# Reading a nanobody interface, mutation by mutation

The target is a peptidase S24/S26A/S26B/S26C domain-containing protein from Stenotrophomonas.

Target sequence, possibly a single domain: MTPIVHQPSPPAIGQTPDAHSEFSDTARWATVALTDSQNAPRYVPGDVLVIDLEVTEFRGDALYAVEIDGEALIRYVQVRPAGLYVYALSGIYEGHTIPRAALRVLGLVTYANTLRRV

Starting nanobody, numbered sequentially like the target: QVQLQESGGGLVQPGGSLRLSCAASGLTIPFGAMSWYRQAPGKERELVATTFLRSGSTQYADSVKGRFTISRDNAKNTVSLQMNSLKPEDTAVYYCNLRDTLNPGRPDYWGQGTQVTVSS

Here is the predicted structure of the unmutated complex.
Amino acid sequence: MTPIVHQPSPPAIGQTPDAHSEFSDTARWATVALTDSQNAPRYVPGDVLVIDLEVTEFRGDALYAVEIDGEALIRYVQVRPAGLYVYALSGIYEGHTIPRAALRVLGLVTYANTLRRV
Amino acid sequence: QVQLQESGGGLVQPGGSLRLSCAASGLTIPFGAMSWYRQAPGKERELVATTFLRSGSTQYADSVKGRFTISRDNAKNTVSLQMNSLKPEDTAVYYCNLRDTLNPGRPDYWGQGTQVTVSS
């Protein structure tokens, strides 16, 4: 069995912010514990994402928190000739291309704390 | 843990106004939605209004559009429902609700409810 490679030092942002943590400012940083496999195999249930809430527009190919019909979703957004391609890594949901002006960015995923098998 | 506390209910004449408030304390849900539901005697609980806490988007039941306004005071971590032009049909127990929009399988949080009675 091959261990899953741990992502570098995500902050230990639990339910109680640490005043000395780099990510303690909850007006800027959100932590999200994933409960689904929409972005498997890279991100799986139990992984913790750190989201920069100051990023409110597309800033290049990356993983974002976006709003669709009022709901928050974790989606990859990628530049394509026809616009911005929005998809989940697992492919369980069909990706789609939208105009740049239609994208509603809630934040940028900047770090992850991933589980690894031992 | 999250605790929700409603206030502002009462008795009012038709055409009157009330302002409900819901104070949230405890765990912060970064991509949350706060809603008001109501339940009249013998009826099922129904959604009245929602605000999405990150974006500020709002949604209303058709029966209250133009009369009710949901709003948030970030400094006080409260959500309010301004209810104008009240009708006897608005009589109900009003409940505050908080849900995690990113993780919809998690249980919602509910307040204890506040009574609104619209009667002449």
């Amino acid at each position: 069995m091959t261990p899953i490679v741990h992502q570098p030092s995500p902050p230990a942002i639990g339910q109680t912010p640490d005043a000395h943590s780099e990510f303690s400012d909850t007006a800027r940083w959100a932590t999200v514990a994933l409960t689904d496999s929409q972005n498997a195999p890279r991100y799986v249930p139990g992984d913790v994402l750190v989201i920069d809430l100051e990023v409110t527009e597309f800033r290049g190919d990356a993983l974002y928190a976006v709003e669709i019909d009022g709901e928050a979703l974790i989606r990859y957004v990628q530049v394509r000739p026809a616009g911005l391609y929005v998809y989940a890594l697992s492919g369980i949901y069909e990706g789609h291309t939208i105009p740049r002006a239609a994208l509603r960015v809630l934040g940028l995923v900047t770090y992850a704390n991933t589980l690894r098998r031992v | 843990q999250v605790q929700l506390q409603e206030s502002g209910g009462g008795l009012v004449q038709p055409g009157g106004s009330l302002r409900l408030s819901c104070a949230a304390s405890g765990l912060t849900i970064p991509f949350g939605a706060m809603s008001w539901y109501r339940q009249a005697p013998g009826k099922e609980r129904e959604l009245v209004a929602t605000t999405f806490l990150r974006s500020g988007s709002t949604q209303y039941a058709d029966s209250v559009k133009g009369r009710f306004t949901i709003s948030r005071d970030n400094a006080k971590n409260t959500v309010s429902l301004q209810m104008n032009s009240l009708k006897p049909e608005d009589t109900a127990v009003y409940y505050c609700n908080l849900r995690d929009t990113l993780n919809p399988g998690r249980p919602d949080y509910w307040g204890q409810g506040t009574q609104v009675t619209v009667s002449s």

Every structure and outcome here is a computational prediction, and none comes from an experiment.

## The binder's CDR3 and neighbouring loops

Q: What do p.Phe52Arg in CDR2 and p.Thr101Phe in CDR3 do to the starting design?

A: Together they are predicted to be harmful. Binder Phe52 rests against target Gly70, and binder Thr101 against target Glu71, but the variant has no reliable placement. Either the new charge or the added bulk could be responsible. The starting design remains the parent, the best design so far, on which each step builds.

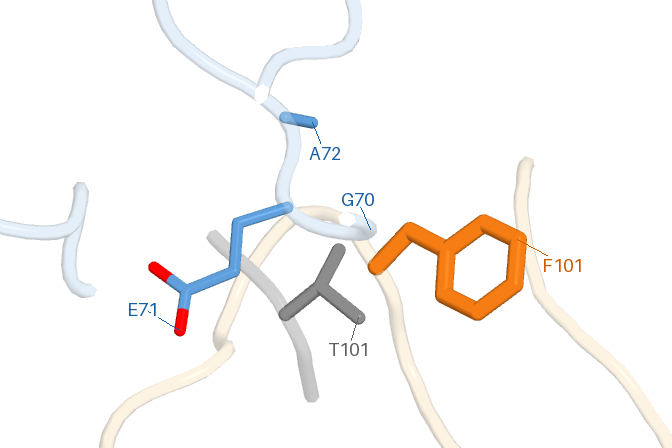
The p.Thr101Phe site near target Gly70, Glu71 and Ala72, with the old side chain gray, the new one orange and target residues blue. Dashes in these pictures mark polar contacts in a single prediction; the text counts only contacts that most of the models share.

Q: How does CDR3 take p.Arg99Ser with p.Arg106Ile?

A: The modelled interaction gets weaker. Binder Arg99 forms a salt bridge with target Glu71, while binder Arg106 only grazes target Ala33 and Thr35. With both charges gone, the binder's position is uncertain. The bridge is the likelier loss, though this step cannot separate the two.

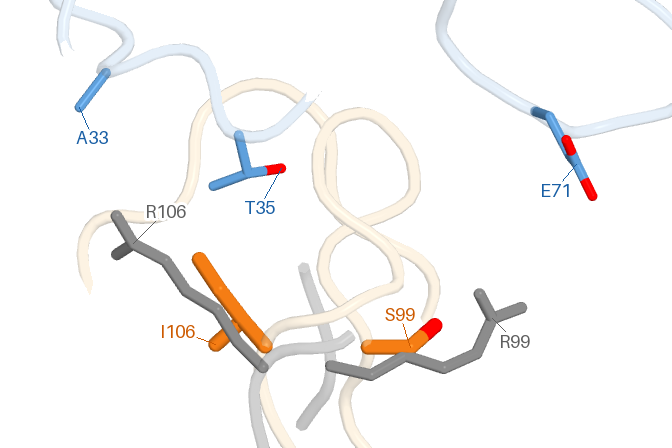
p.Arg99Ser and p.Arg106Ile beside target Ala33, Thr35 and Glu71.

Q: What about p.Thr101Ile alone?

A: It is predicted to be harmful. Isoleucine keeps the branched shape of the threonine lying against target Glu71, but is larger and lacks a hydroxyl. No dependable pose emerges, so the contacts offer no explanation.

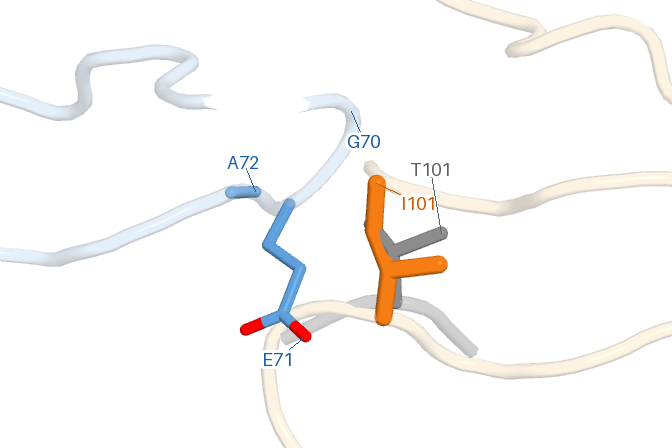
p.Thr101Ile near target Gly70, Glu71 and Ala72.

Q: Can p.Arg99Tyr stand in for the arginine?

A: Predicted binding weakens, and the parent stays. Tyrosine cannot reproduce the salt bridge to target Glu71, and the variant finds no clear pose. This suggests that the charge pair helps hold the starting design in place.

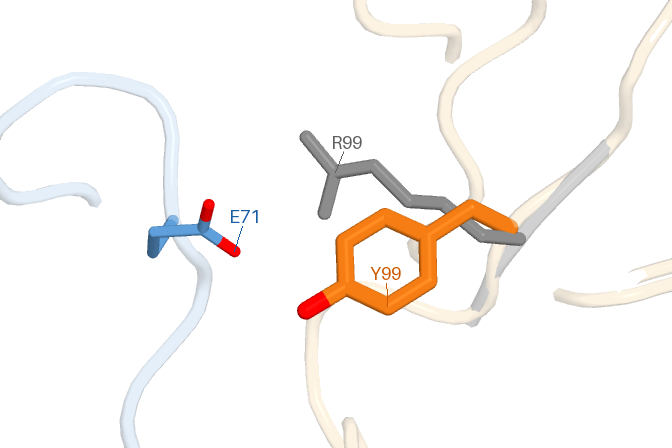
p.Arg99Tyr laid onto the parent's pose beside target Glu71.

## CDR1 and the surrounding contacts

Q: What follows from p.Gly32Ala in CDR1?

A: The modelled interaction gets stronger, and this variant becomes the parent. Neither glycine nor alanine here touches the target consistently. Elsewhere, binder Phe52 gains packing against target Glu67 and binder Thr101 gains a backbone-to-backbone hydrogen bond with target Ala72, while binder Leu102 leaves target Leu73. Alanine restricts a backbone more than glycine does, so it may act by steadying the loop.

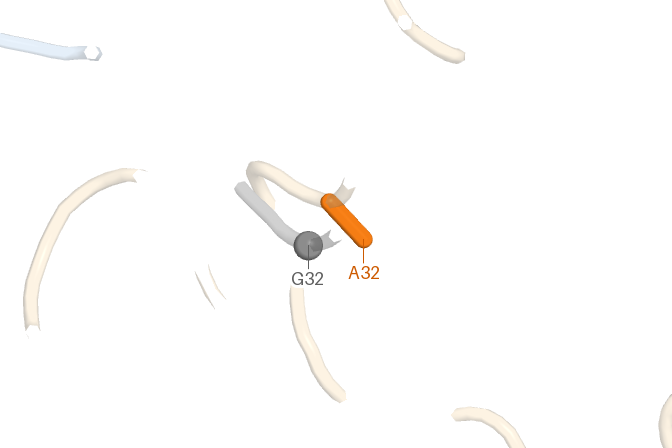
p.Gly32Ala, with no target residue close enough to be drawn.

Q: How do p.Phe31Trp, p.Ser55Ala and p.Thr101Ala, one in each CDR, fare together?

A: They are predicted to be very harmful. Binder Phe31 sits in a hydrophobic patch formed by target Ile51, Leu53, Ala65, Ala72 and Leu106, where tryptophan may be too large. The alanines also remove binder Ser55's hydrogen bond to target Glu67 and trim binder Thr101 beside target Glu71. With no trustworthy pose, the blame cannot be divided.

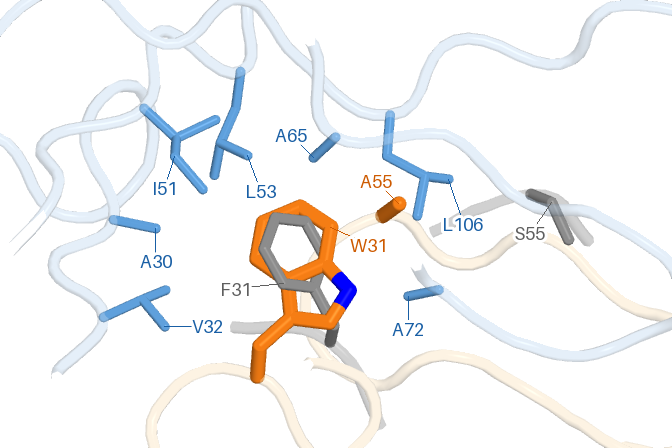
p.Phe31Trp and p.Ser55Ala, with target residues including Ile51, Leu53, Ala65, Ala72 and Leu106.

## Contacts made by CDR2 and CDR3

Q: What does p.Ser55Ala do by itself?

A: The modelled interaction gets much weaker. Binder Ser55 hydrogen-bonds to target Glu67 and leans on target Arg104. Alanine merely touches Glu67, and the pose shifts. The serine's hydroxyl appears to fix CDR2 against this charged part of the target.

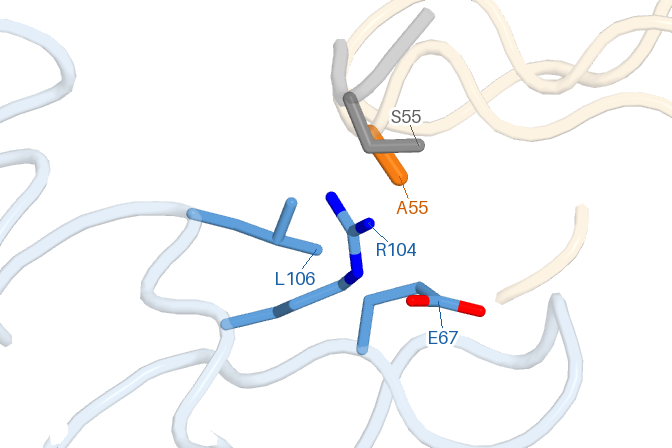
p.Ser55Ala among target Glu67, Arg104 and Leu106.

Q: And p.Leu102His in CDR3?

A: This mutation is predicted to be harmful. Binder Leu102 nestles against target Val32, Ala72 and Ile74. Histidine keeps the Val32 contact and hydrogen-bonds to the Ala72 backbone, but loses the other packing. The polar bond apparently does not repay the lost hydrophobic fit.

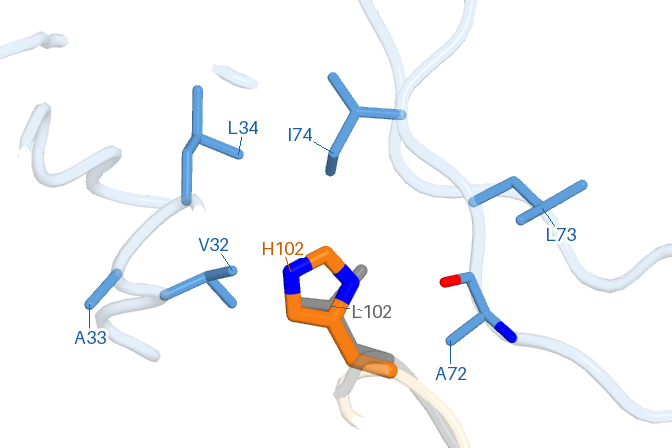
p.Leu102His with target residues including Val32, Ala72 and Ile74.

Q: What happens when CDR2 receives p.Phe52Asp, p.Arg54Glu and p.Ser57Thr?

A: Predicted binding drops sharply. In the parent, binder Phe52 covers target Glu67 and Gly70, binder Arg54 lies along target Leu53 and Leu106, and binder Ser57 hydrogen-bonds to target Glu67 and Arg104. The variant cannot be placed with confidence. Repulsion between the new acids and Glu67 is plausible, as is lost packing.

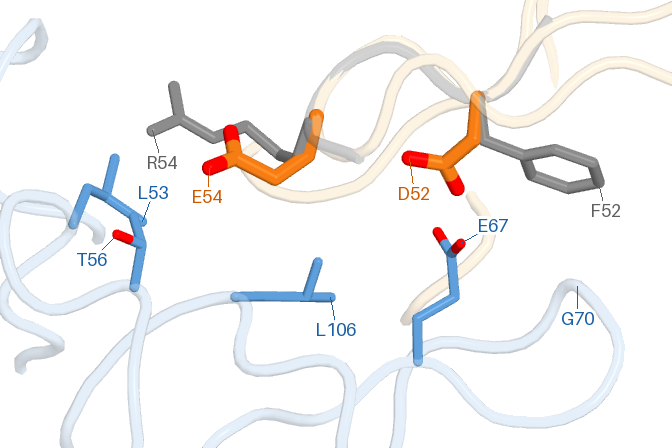
p.Arg54Glu and p.Phe52Asp laid onto the parent's pose, near target Leu53, Glu67, Gly70 and Leu106.

Q: How does p.Thr101Arg turn out?

A: It is predicted to be very harmful. Binder Thr101 lies against target Glu71 while its backbone bonds to target Ala72. Arginine might seem a natural partner for the glutamate, yet no convincing pose remains. A long side chain may fit poorly where the backbones come so close.

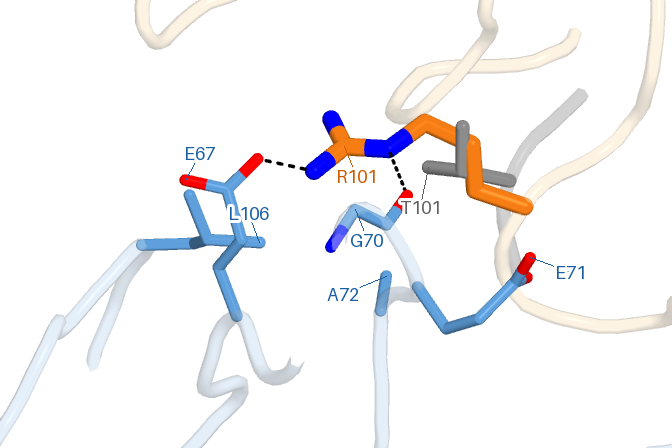
p.Thr101Arg near target Glu67, Glu71 and Ala72.

## Positions across the three loops

Q: What comes of combining p.Pro30Ser, p.Ser57Leu and p.Arg99Asn?

A: The modelled interaction becomes far weaker, with no settled pose. Binder Pro30 touches target Ala30, and binder Arg99 by now only brushes target Gly70 and Glu71. Leucine cannot make binder Ser57's hydrogen bonds to target Glu67 and Arg104, and losing proline may loosen CDR1. Any of the changes could contribute.

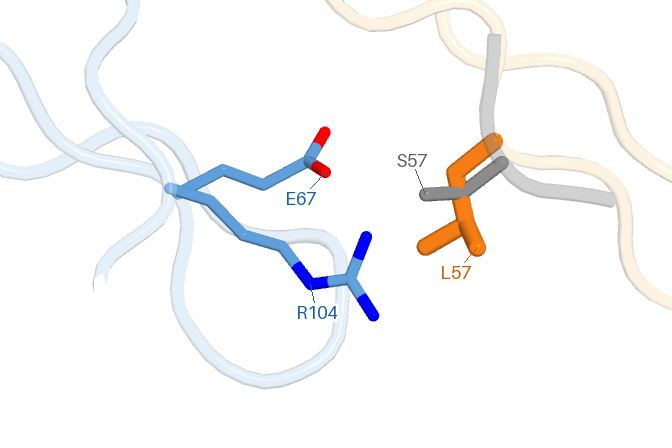
p.Ser57Leu beside target Glu67 and Arg104.

Q: What about p.Gly26Asn in CDR1, together with p.Phe52Tyr and p.Thr101Ile?

A: The set is predicted to be helpful, and all three mutations pass into the new parent. Binder position 26 makes no lasting contact before or after. Binder Tyr52 keeps the aromatic packing on target Glu67 and Gly70. Binder Ile101 retains the Glu71 contact and the backbone bond to Ala72, and now also packs against that target alanine. Binder Ser57 loses its bond to target Glu67.

No single mutation can take the credit. Since p.Thr101Ile alone is predicted to harm the starting design, its effect may depend on binder Ala32 or on its companions here.

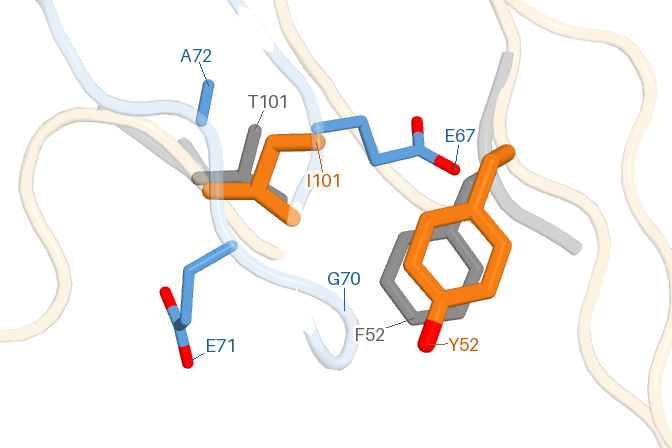
p.Thr101Ile and p.Phe52Tyr with target Glu67, Gly70, Glu71 and Ala72.

Q: How does this parent respond to p.Ser55Gly with p.Arg106Ser?

A: Its modelled interaction gets weaker. Binder Gly55 cannot bond to target Glu67 and only skims target Arg104 and Leu106, while binder position 106 loses its faint contact with target Thr35. Binder Leu102 regains target Leu73, but binder Tyr52 leaves Glu67, and hydrogen bonds disappear from binder Ser57 to target Arg104 and from binder Arg99 to the target Gly70 backbone. This fits a role for Ser55 in positioning its neighbours, though it is not isolated here.

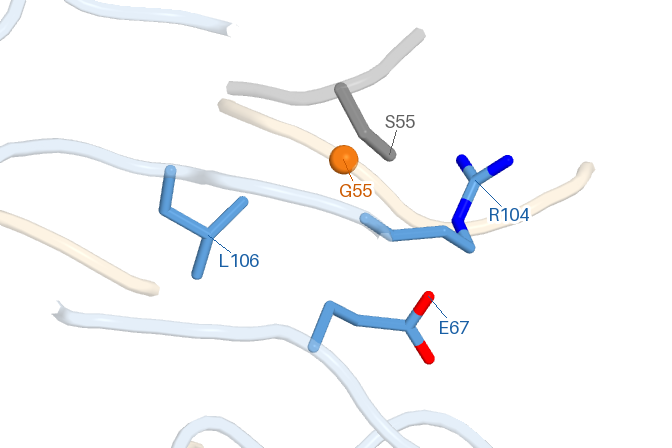
p.Ser55Gly near target Glu67, Arg104 and Leu106.

Q: What is the effect of p.Phe31Tyr in CDR1?

A: It is predicted to be very harmful. The mutation adds only a hydroxyl to the ring lodged among target Ile51, Leu53, Ala65, Ala72 and Leu106, yet the binder no longer docks reliably. That nonpolar patch probably offers the hydroxyl neither room nor a partner.

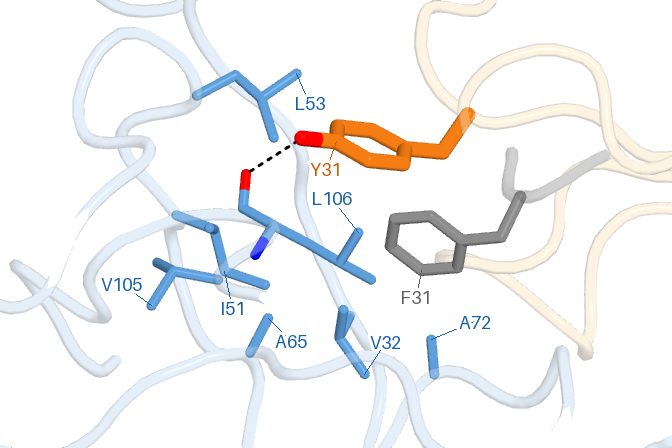
p.Phe31Tyr among target residues including Ile51, Leu53, Ala65, Ala72 and Leu106.

## Around target Glu67 and Glu71

Q: Where do p.Tyr52Lys and p.Ser55Asn lead?

A: They lead to a much weaker modelled interaction. Lysine removes the ring resting on target Glu67 and Gly70, and asparagine replaces the serine bonded to Glu67. Both could in principle pair with a glutamate, but no firm pose results. Shape may matter here as much as charge.

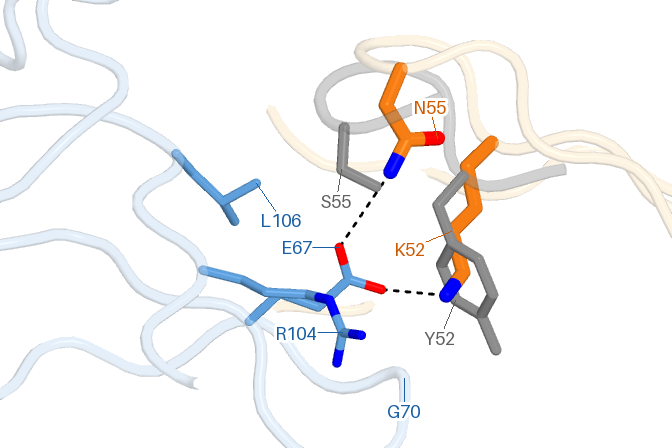
p.Tyr52Lys and p.Ser55Asn beside target Glu67, Gly70, Arg104 and Leu106.

Q: What about p.Pro30Tyr with p.Ser55Arg?

A: The pair is predicted to be very harmful, and the pose is left undetermined. Tyrosine replaces the compact proline touching target Ala30. Arginine could crowd the serine's place by target Glu67 and repel target Arg104, though either mutation may be responsible.

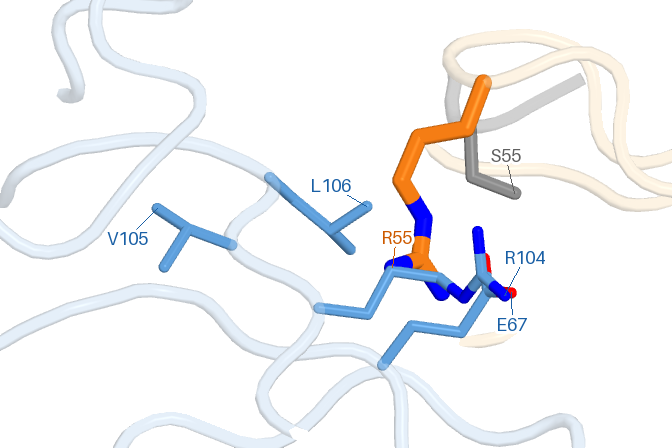
p.Ser55Arg laid onto the parent's pose, near target Glu67, Arg104 and Leu106.

Q: How do p.Ser57Arg and p.Ile101Trp fare?

A: Predicted binding falls steeply. Binder Ser57 hydrogen-bonds to target Arg104, so arginine would bring like charges together. Tryptophan may also overfill binder Ile101's space against target Glu71 and Ala72. Without a credible pose, both explanations stay tentative.

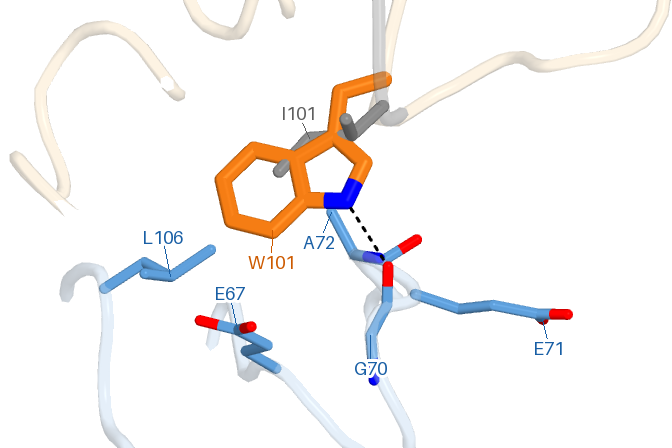
p.Ile101Trp near target Glu67, Glu71 and Ala72.

Q: What do p.Arg106Lys and p.Asp108Glu in CDR3 bring?

A: The modelled interaction gets stronger, and both mutations enter the parent. Where binder Arg106 only brushed target Thr35, Lys106 lies against target Glu71 and forms a salt bridge with it. Binder position 108 has no persistent contact either way. Binder Asn103 gains hydrogen bonds to target Gln38 and Glu71, plus a backbone-to-backbone bond with target Ala72. Binder Ser57 loses its bond to target Arg104, and binder Arg99 its bond to the target Gly70 backbone. The new network around Glu71 probably explains the gain, although neither mutation is tested alone.

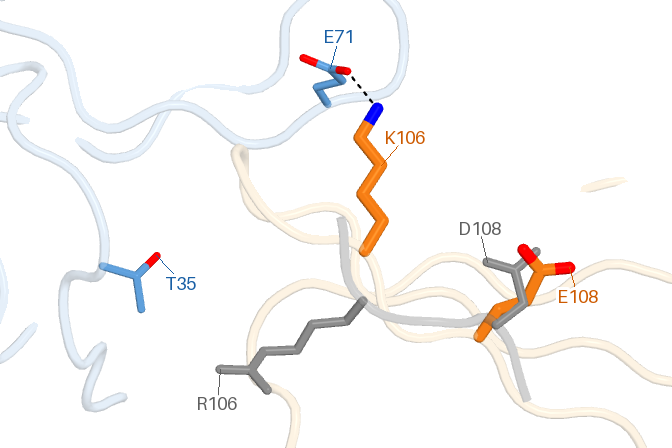
p.Arg106Lys and p.Asp108Glu with target Thr35 and Glu71.

## The binder's Phe31 site

Q: What does p.Phe31Tyr do in this parent?

A: Again it is predicted to be very harmful, and the parent is kept. Binder Phe31 still occupies the patch of target Ile51, Leu53, Ala65, Ala72 and Leu106, and the tyrosine variant has no secure pose. The same outcome in two parents suggests that the site itself disfavors the hydroxyl.

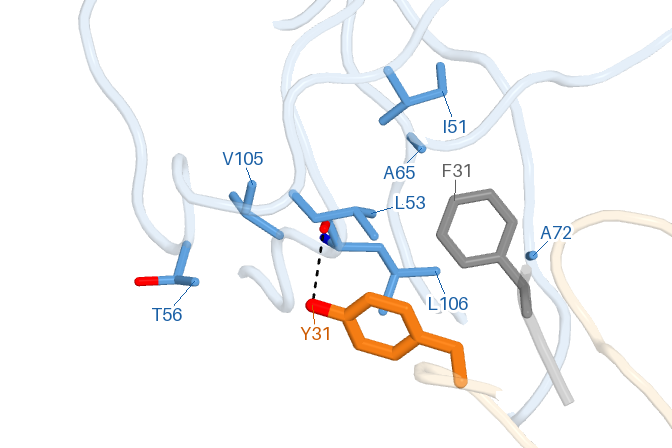
p.Phe31Tyr with target residues including Ile51, Leu53, Ala65, Ala72 and Leu106.

## What the target asks of a binder

The best design carries p.Gly26Asn, p.Gly32Ala, p.Phe52Tyr, p.Thr101Ile, p.Arg106Lys and p.Asp108Glu. Its predicted binding is far stronger than that of the starting design, with moderate confidence in the modelled interface.

Final sequence: QVQLQESGGGLVQPGGSLRLSCAASNLTIPFAAMSWYRQAPGKERELVATTYLRSGSTQYADSVKGRFTISRDNAKNTVSLQMNSLKPEDTAVYYCNLRDILNPGKPEYWGQGTQVTVSS

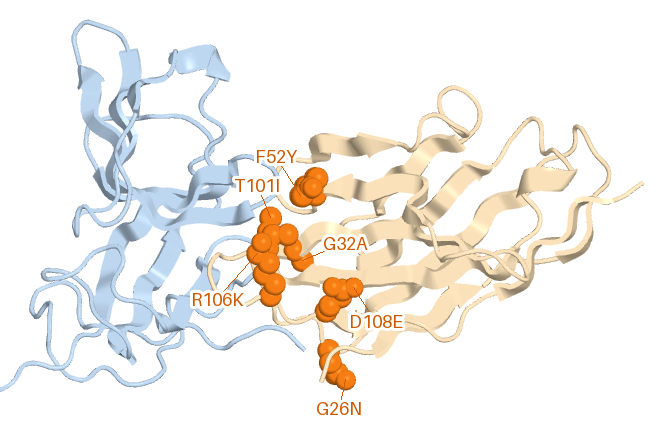
The whole final complex, with the target pale blue, the binder pale orange and side chains that differ from the start as orange spheres.

The predictions favor hydrophobic anchors at binder positions 31 and 102: phenylalanine in the patch around target Ile51, Leu53 and Leu106, and leucine against target Val32, Ala72 and Ile74. Alanine at binder position 32 appears to support the interface indirectly. Near target Glu67, they favor the small hydroxyl side chain of binder Ser55 and an aromatic ring at binder position 52.

In CDR3, they favor backbone pairing with target Ala72, a modest branched side chain at binder position 101, and a positive partner for target Glu71. That partner is binder Arg99 at the start and Lys106 in the best design, where binder Asn103 adds hydrogen bonds.

The predictions argue against tyrosine at binder position 31, histidine at 102, arginine at 101 and replacing Ser55. Less certainly, because these appear only in combinations, they disfavor large rings at 101, charged residues at 52 and added acids in CDR2.